Interviewer: The target is 3-oxoadipate enol-lactonase 2 from Desulfosporosinus acididurans, possibly just one domain of it: MPTVKVEDITMYYEFHGEKNANSLVIIPGLGTDLTVYKEIINQLSEEFKVLAFDNRGSGRTDKPDIIYTIEMMANDTAKLIRAVGVNRGNILGISLGGRIALGSLL

The binder starts as this nanobody: QVQLQESGGGLVQAGGSLRLSCAASAALSDLNYVGWYRQAPGKERAAAAAAYGNGITRAADSVKGRFTISRDNAKNTVYLQMNSLKPEDTAVYYCAAERILEAGPLYWGQGTQVTVSS

How does it sit?

Designer: It has no reliably predicted position on the target. Every structure and outcome here comes from prediction, with nothing measured. Numbering is sequential along each chain, with no antibody scheme. Each step is compared with the parent sequence, the best design so far, which only a favorable step replaces.

Interviewer: What happens with the binder substitutions Ala59Pro/Ile100Lys/Leu101Asn?

Designer: They are computed to be unfavorable. Proline restricts the backbone at the end of CDR2, while two hydrophobic CDR3 residues become polar. Neither version has a dependable placement, so contacts cannot explain the result.

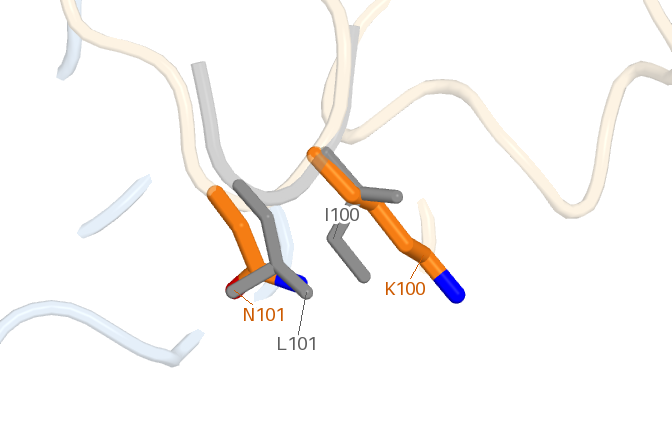
Ile100Lys and Leu101Asn, with the old binder laid onto the new pose, old side chains gray and new ones orange; target residues, blue in these close-ups, are too distant to appear. In every panel, a dashed line is a polar contact in that particular model; the description keeps to bonds found in a majority of the models.

Interviewer: What about Arg58Leu, in CDR2?

Designer: This is also computed to be unfavorable. A long, positively charged side chain becomes a shorter hydrophobic one, but with neither design settling on the target, the reason is unclear.

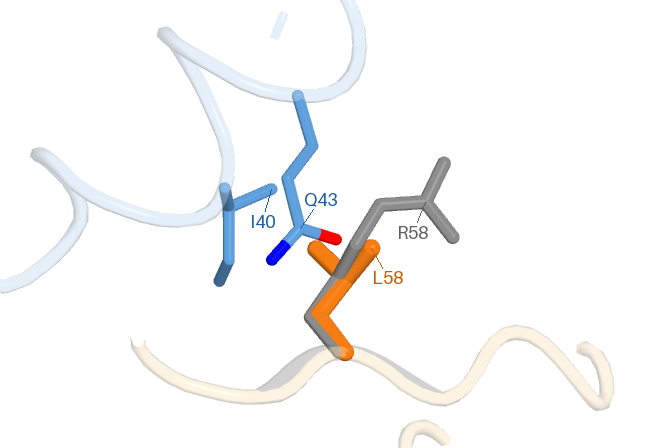
Arg58Leu near target Ile40 and Gln43, with the old binder laid onto the new pose.

Interviewer: And Gly53Arg/Leu101Asp?

Designer: The pair is computed to be favorable and gives us a new parent sequence. The nanobody now takes a definite position. Its Arg53, in CDR2, grazes target Gly31, Thr32 and Val36, while its Asp101, in CDR3, finds no lasting partner. Such light contacts explain little, and neither substitution can be credited alone.

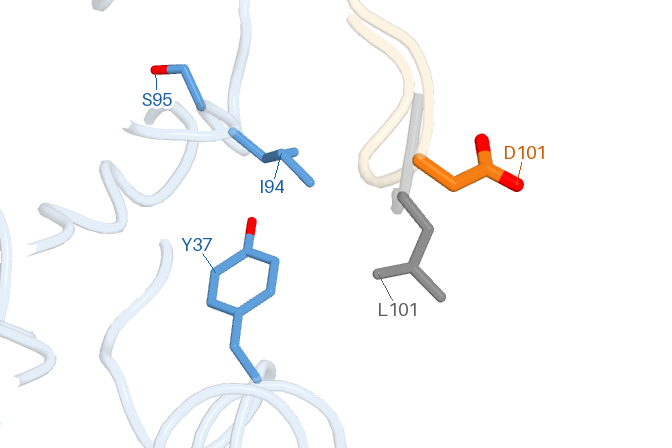
Leu101Asp with target Tyr37, Ile94 and Ser95.

Interviewer: How does Ile100Phe fare in CDR3?

Designer: It is computed to be roughly neutral, so isoleucine stays. Binder Ile100 only brushes Val36 and Tyr37 in a target helix, whereas the larger phenylalanine rests against target Thr32, Val36 and Leu96. The fuller contact brings no clear predicted gain.

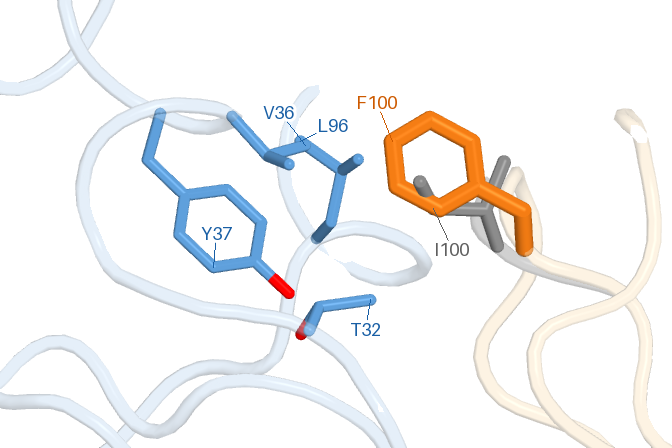
Ile100Phe with target Thr32, Val36, Tyr37 and Leu96.

Interviewer: What comes of Arg58Met/Pro105Gly/Leu106Ala?

Designer: The combination is computed to be unfavorable, and the placement becomes uncertain. In the parent sequence, binder Arg58 hydrogen-bonds to the backbone of target Lys63 and Pro64, forms a salt bridge with Asp65, lies along Asp65 through Tyr68, and hydrogen-bonds to Tyr68. Methionine cannot supply that charge or those hydrogen bond donors. Binder Pro105 and Leu106 only skim target Arg99, so arginine seems the likelier loss, though the CDR3 substitutions could also alter the loop's shape.

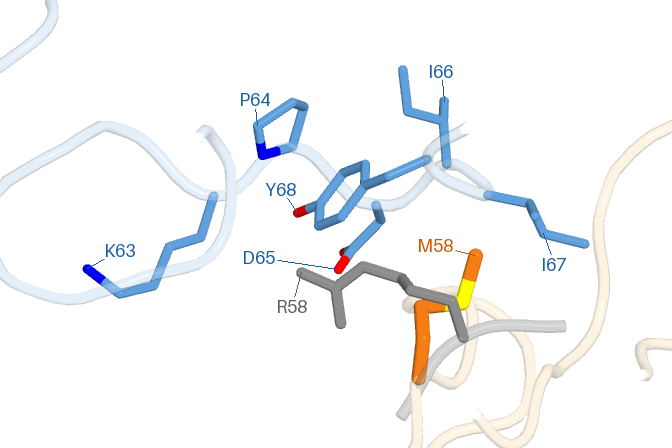
Arg58Met with the target stretch from Lys63 to Tyr68.

Interviewer: And Tyr52Arg, in CDR2?

Designer: That is computed to be strongly unfavorable. Binder Tyr52 lies against target Leu30, Gly31 and Tyr68 and hydrogen-bonds to the Tyr68 backbone. With arginine, no dependable pose remains. A flexible, charged chain probably cannot replace a flat ring that offers both packing and a well-placed hydroxyl.

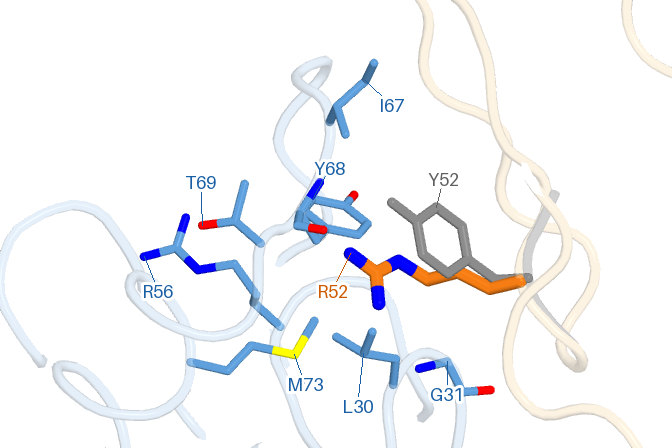
Tyr52Arg laid onto the earlier design's pose, with target residues including Leu30, Gly31 and Tyr68.

Interviewer: What does Asn32Gly/Tyr33Met/Asp101Leu do?

Designer: It is computed to be highly favorable and becomes the parent sequence. In CDR1, Asn32 sat against target Gly29, Leu30 and Thr32, while glycine only grazes Leu30 and Gly31. Met33 keeps the tyrosine's contact with target Leu30. Restored Leu101 leans on target Tyr37, where aspartate had no steady partner.

Elsewhere, binder Glu98 gains contact with target Gly29, binder Leu106 meets target Ile70, and the binder's Ile100 backbone hydrogen-bonds to target Tyr37. A slimmer CDR1 and a more hydrophobic CDR3 may let the surfaces fit more closely, but the credit belongs to the three substitutions together.

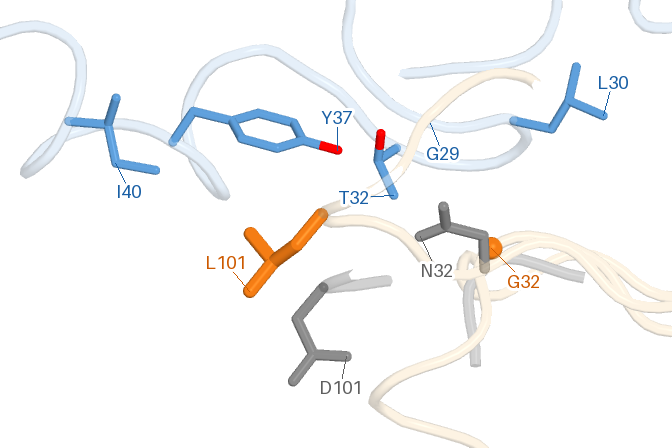
Asn32Gly and Asp101Leu with target Gly29, Leu30, Thr32, Tyr37 and Ile40.

Interviewer: What about Glu98Gly/Glu102Leu, both in CDR3?

Designer: Together they are computed to be very unfavorable, leaving the binder without a reliable position. Its Glu98 sits against target Gly29 and Leu30 and hydrogen-bonds to the Leu30 backbone, while its Glu102 has only glancing contact with target Leu96 and Gly97. Glycine removes a bonding side chain and may loosen the loop, although the leucine could share the blame.

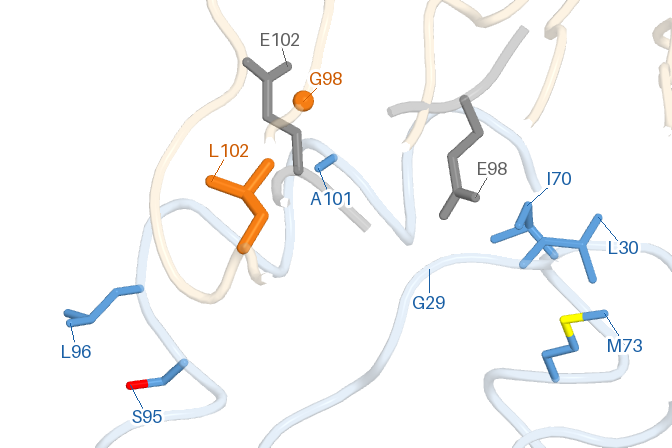
Glu98Gly and Glu102Leu with target residues including Gly29, Leu30 and Leu96.

Interviewer: How about Tyr52Arg/Ala103Phe?

Designer: The result is computed to be strongly unfavorable, with no settled pose. Binder Tyr52 again gives up its contacts with target Leu30, Gly31 and Tyr68. In CDR3, Ala103 fits against Ile27 in a target strand, where phenylalanine might be too bulky. Since Tyr52Arg alone was so damaging earlier, this says little about position 103.

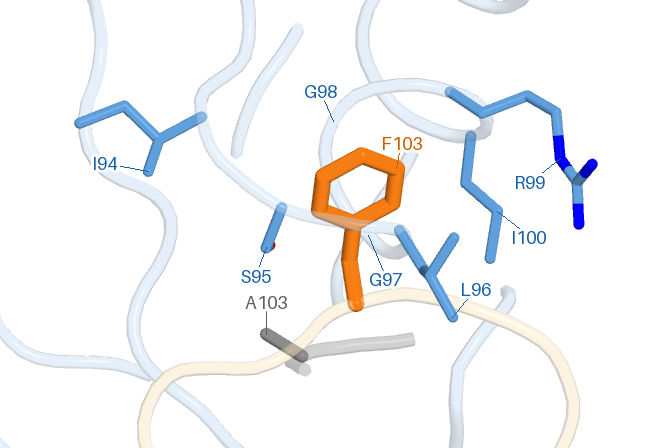
Ala103Phe laid onto the earlier design's pose, with target Ile94 through Ile100.

Interviewer: And Asn54Leu/Arg58Ile, in CDR2?

Designer: These are computed to be unfavorable by a wide margin, and the pose is no longer reliable. Binder Asn54 makes a backbone-to-backbone hydrogen bond with target Gly31 and also bonds to the target Gly57 backbone. Binder Arg58 holds its network along target Lys63 through Tyr68. Neither hydrophobic replacement has a side chain that can hydrogen-bond.

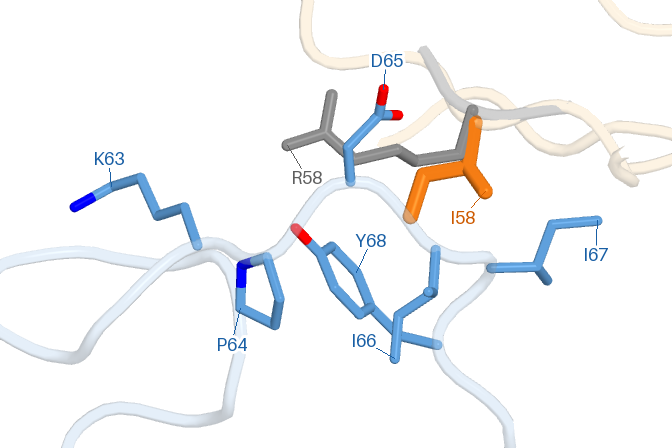
Arg58Ile laid onto the earlier design's pose, with target Lys63 through Tyr68.

Interviewer: What does Asn54Leu do by itself?

Designer: Alone, it is computed to be strongly unfavorable too, again without a dependable pose. Leucine is close to asparagine in size but lacks the amide, so losing the bond to the target Gly57 backbone is a plausible cause. Asparagine also suits tight turns, and may help position the binder backbone against target Gly31.

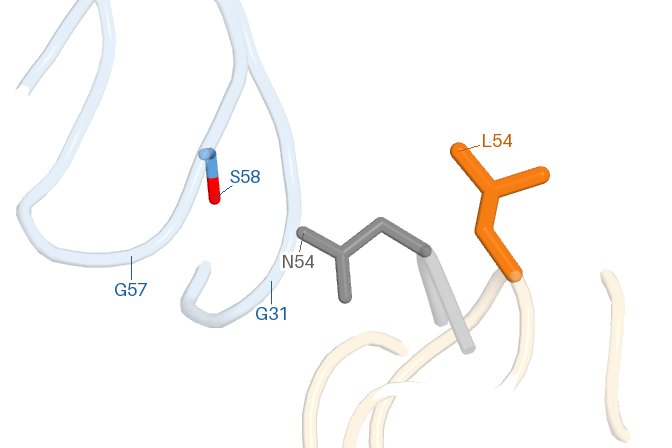
Asn54Leu laid onto the earlier design's pose, with target Gly31, Gly57 and Ser58.

Interviewer: And Asn54Arg/Ala103Gly?

Designer: This pair is computed to be highly unfavorable, and the placement turns uncertain. Arginine can donate hydrogen bonds, but may be too long to reproduce binder Asn54's fit beside target Gly31 and Gly57. Glycine also removes the methyl group that binder Ala103 sets against target Ile27. Either could matter.

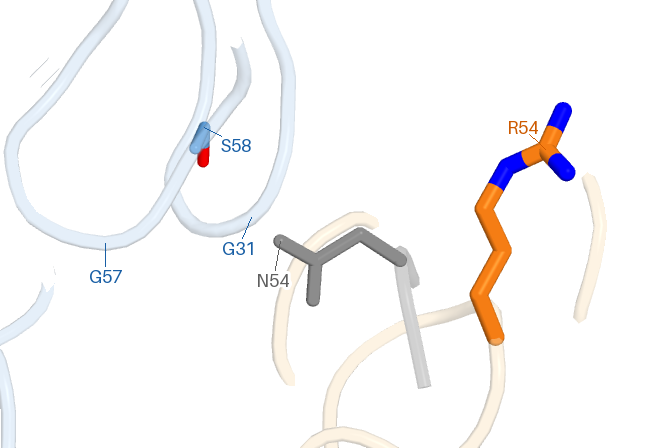
Asn54Arg laid onto the earlier design's pose, with target Gly31, Gly57 and Ser58.

Interviewer: What happens with Met33Phe/Ile100Leu?

Designer: It is computed to be unfavorable, though the binder keeps a pose. Phenylalanine contacts target Leu30, as methionine does. Leucine meets target Val36, but lacks isoleucine's contact with Thr32 and its backbone hydrogen bond to Tyr37. Binder Glu98 also trades packing against target Leu30 for Gly97. CDR3 appears to shift, and either substitution could be responsible.

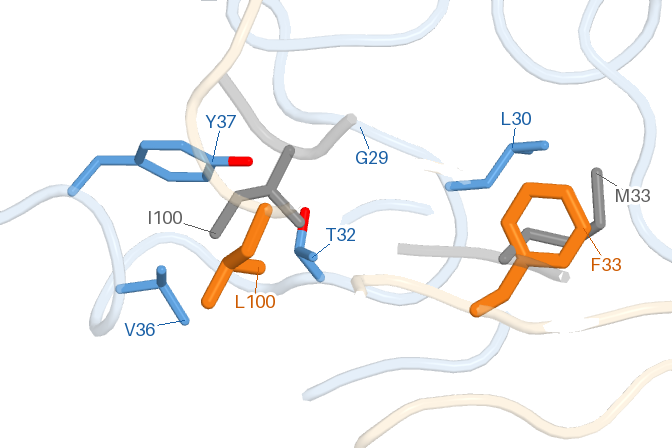
Met33Phe and Ile100Leu with target Gly29, Leu30, Thr32, Val36 and Tyr37.

Interviewer: What about Glu98Ser?

Designer: Serine is computed to be favorable and is carried into the parent sequence. Like glutamate, it touches target Leu30 and hydrogen-bonds to its backbone, although the Gly29 contact goes. Binder Tyr52 also loses contact with target Leu30 and Gly31, and binder Arg58 stops packing against target Tyr68, so the contacts alone don't explain the gain. Perhaps a small hydroxyl provides the bond without placing a charge beside a hydrophobic residue.

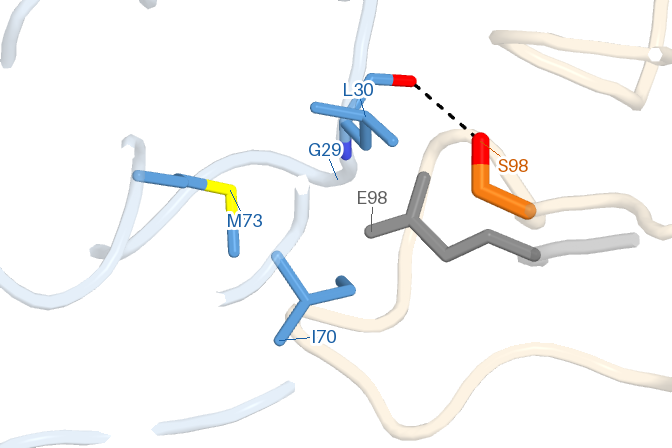
Glu98Ser with target Gly29, Leu30, Ile70 and Met73.

Interviewer: How does Asn54Tyr fare?

Designer: It is computed to be very unfavorable. Binder Asn54 still bonds to the target Gly57 backbone in the parent sequence, whereas the tyrosine variant has no reliable position. As with leucine and arginine, the replacement probably cannot do the job of a short polar side chain.

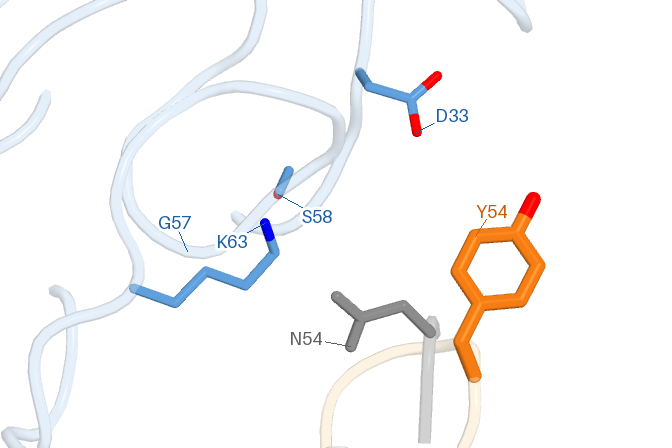
Asn54Tyr laid onto the earlier design's pose, with target Asp33, Gly57, Ser58 and Lys63.

Interviewer: And Arg58Val/Ile100His/Pro105Leu?

Designer: The set is computed to be strongly unfavorable, with no dependable pose. Valine cannot make binder Arg58's salt bridge to target Asp65 or its surrounding hydrogen bonds. Histidine puts a polar ring where binder Ile100 nestles against target Thr32 and Val36, its backbone bonding to Gly29 and Tyr37. Binder Pro105 only skims target Arg99. Two well-connected positions change together, so their effects cannot be separated.

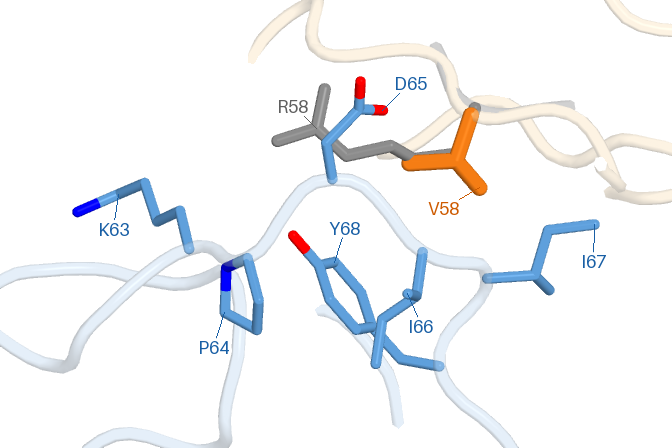
Arg58Val laid onto the earlier design's pose, with target Lys63 through Tyr68.

Interviewer: Which design comes out best overall?

Designer: The one carrying Asn32Gly/Tyr33Met/Gly53Arg/Glu98Ser, with position 101 back at its original leucine. It is computed to be far more favorable than the start and has a confidently predicted interface: QVQLQESGGGLVQAGGSLRLSCAASAALSDLGMVGWYRQAPGKERAAAAAAYRNGITRAADSVKGRFTISRDNAKNTVYLQMNSLKPEDTAVYYCAASRILEAGPLYWGQGTQVTVSS

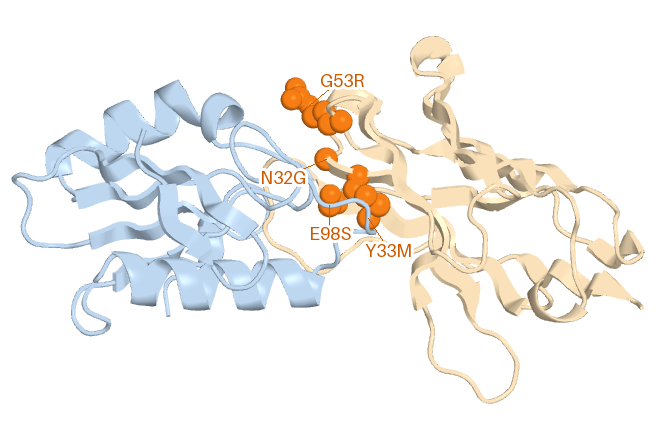
The whole final complex, with the target pale blue, the binder pale orange and side chains that differ from the start as orange spheres.

Interviewer: What does this target want from a binder?

Designer: The predictions favor precise polar contacts from CDR2. Binder Arg58 engages the target loop from Lys63 to Tyr68, pairing with Asp65, as does framework Lys64. Binder Tyr52 sets its ring against target Tyr68 and bonds to its backbone, and the short Asn54 bonds to the target Gly57 backbone. Binder Ile56 and framework Ala47 add packing against target Lys63 and Ile67, respectively.

Around target Leu30, they favor the binder's glycine at 32 and methionine at 33, which were introduced together, and a small, uncharged hydrogen-bonding side chain at 98. The rest of the CDR3 interface is mainly hydrophobic: Ile100 against target Thr32 and Val36, Leu101 against Tyr37 and Leu96, Ala103 against Ile27, and Leu106 against Ile70. The loop's backbone adds hydrogen bonds to target Gly29, Tyr37, Ser95 and Leu96.

The predictions argue against arginine at binder position 52, hydrophobic replacements for Arg58, and hydrophobic or bulky replacements for Asn54. They also give no reason to add bulk just to increase contact, since phenylalanine at 100 brings no clear gain while the smaller serine at 98 does.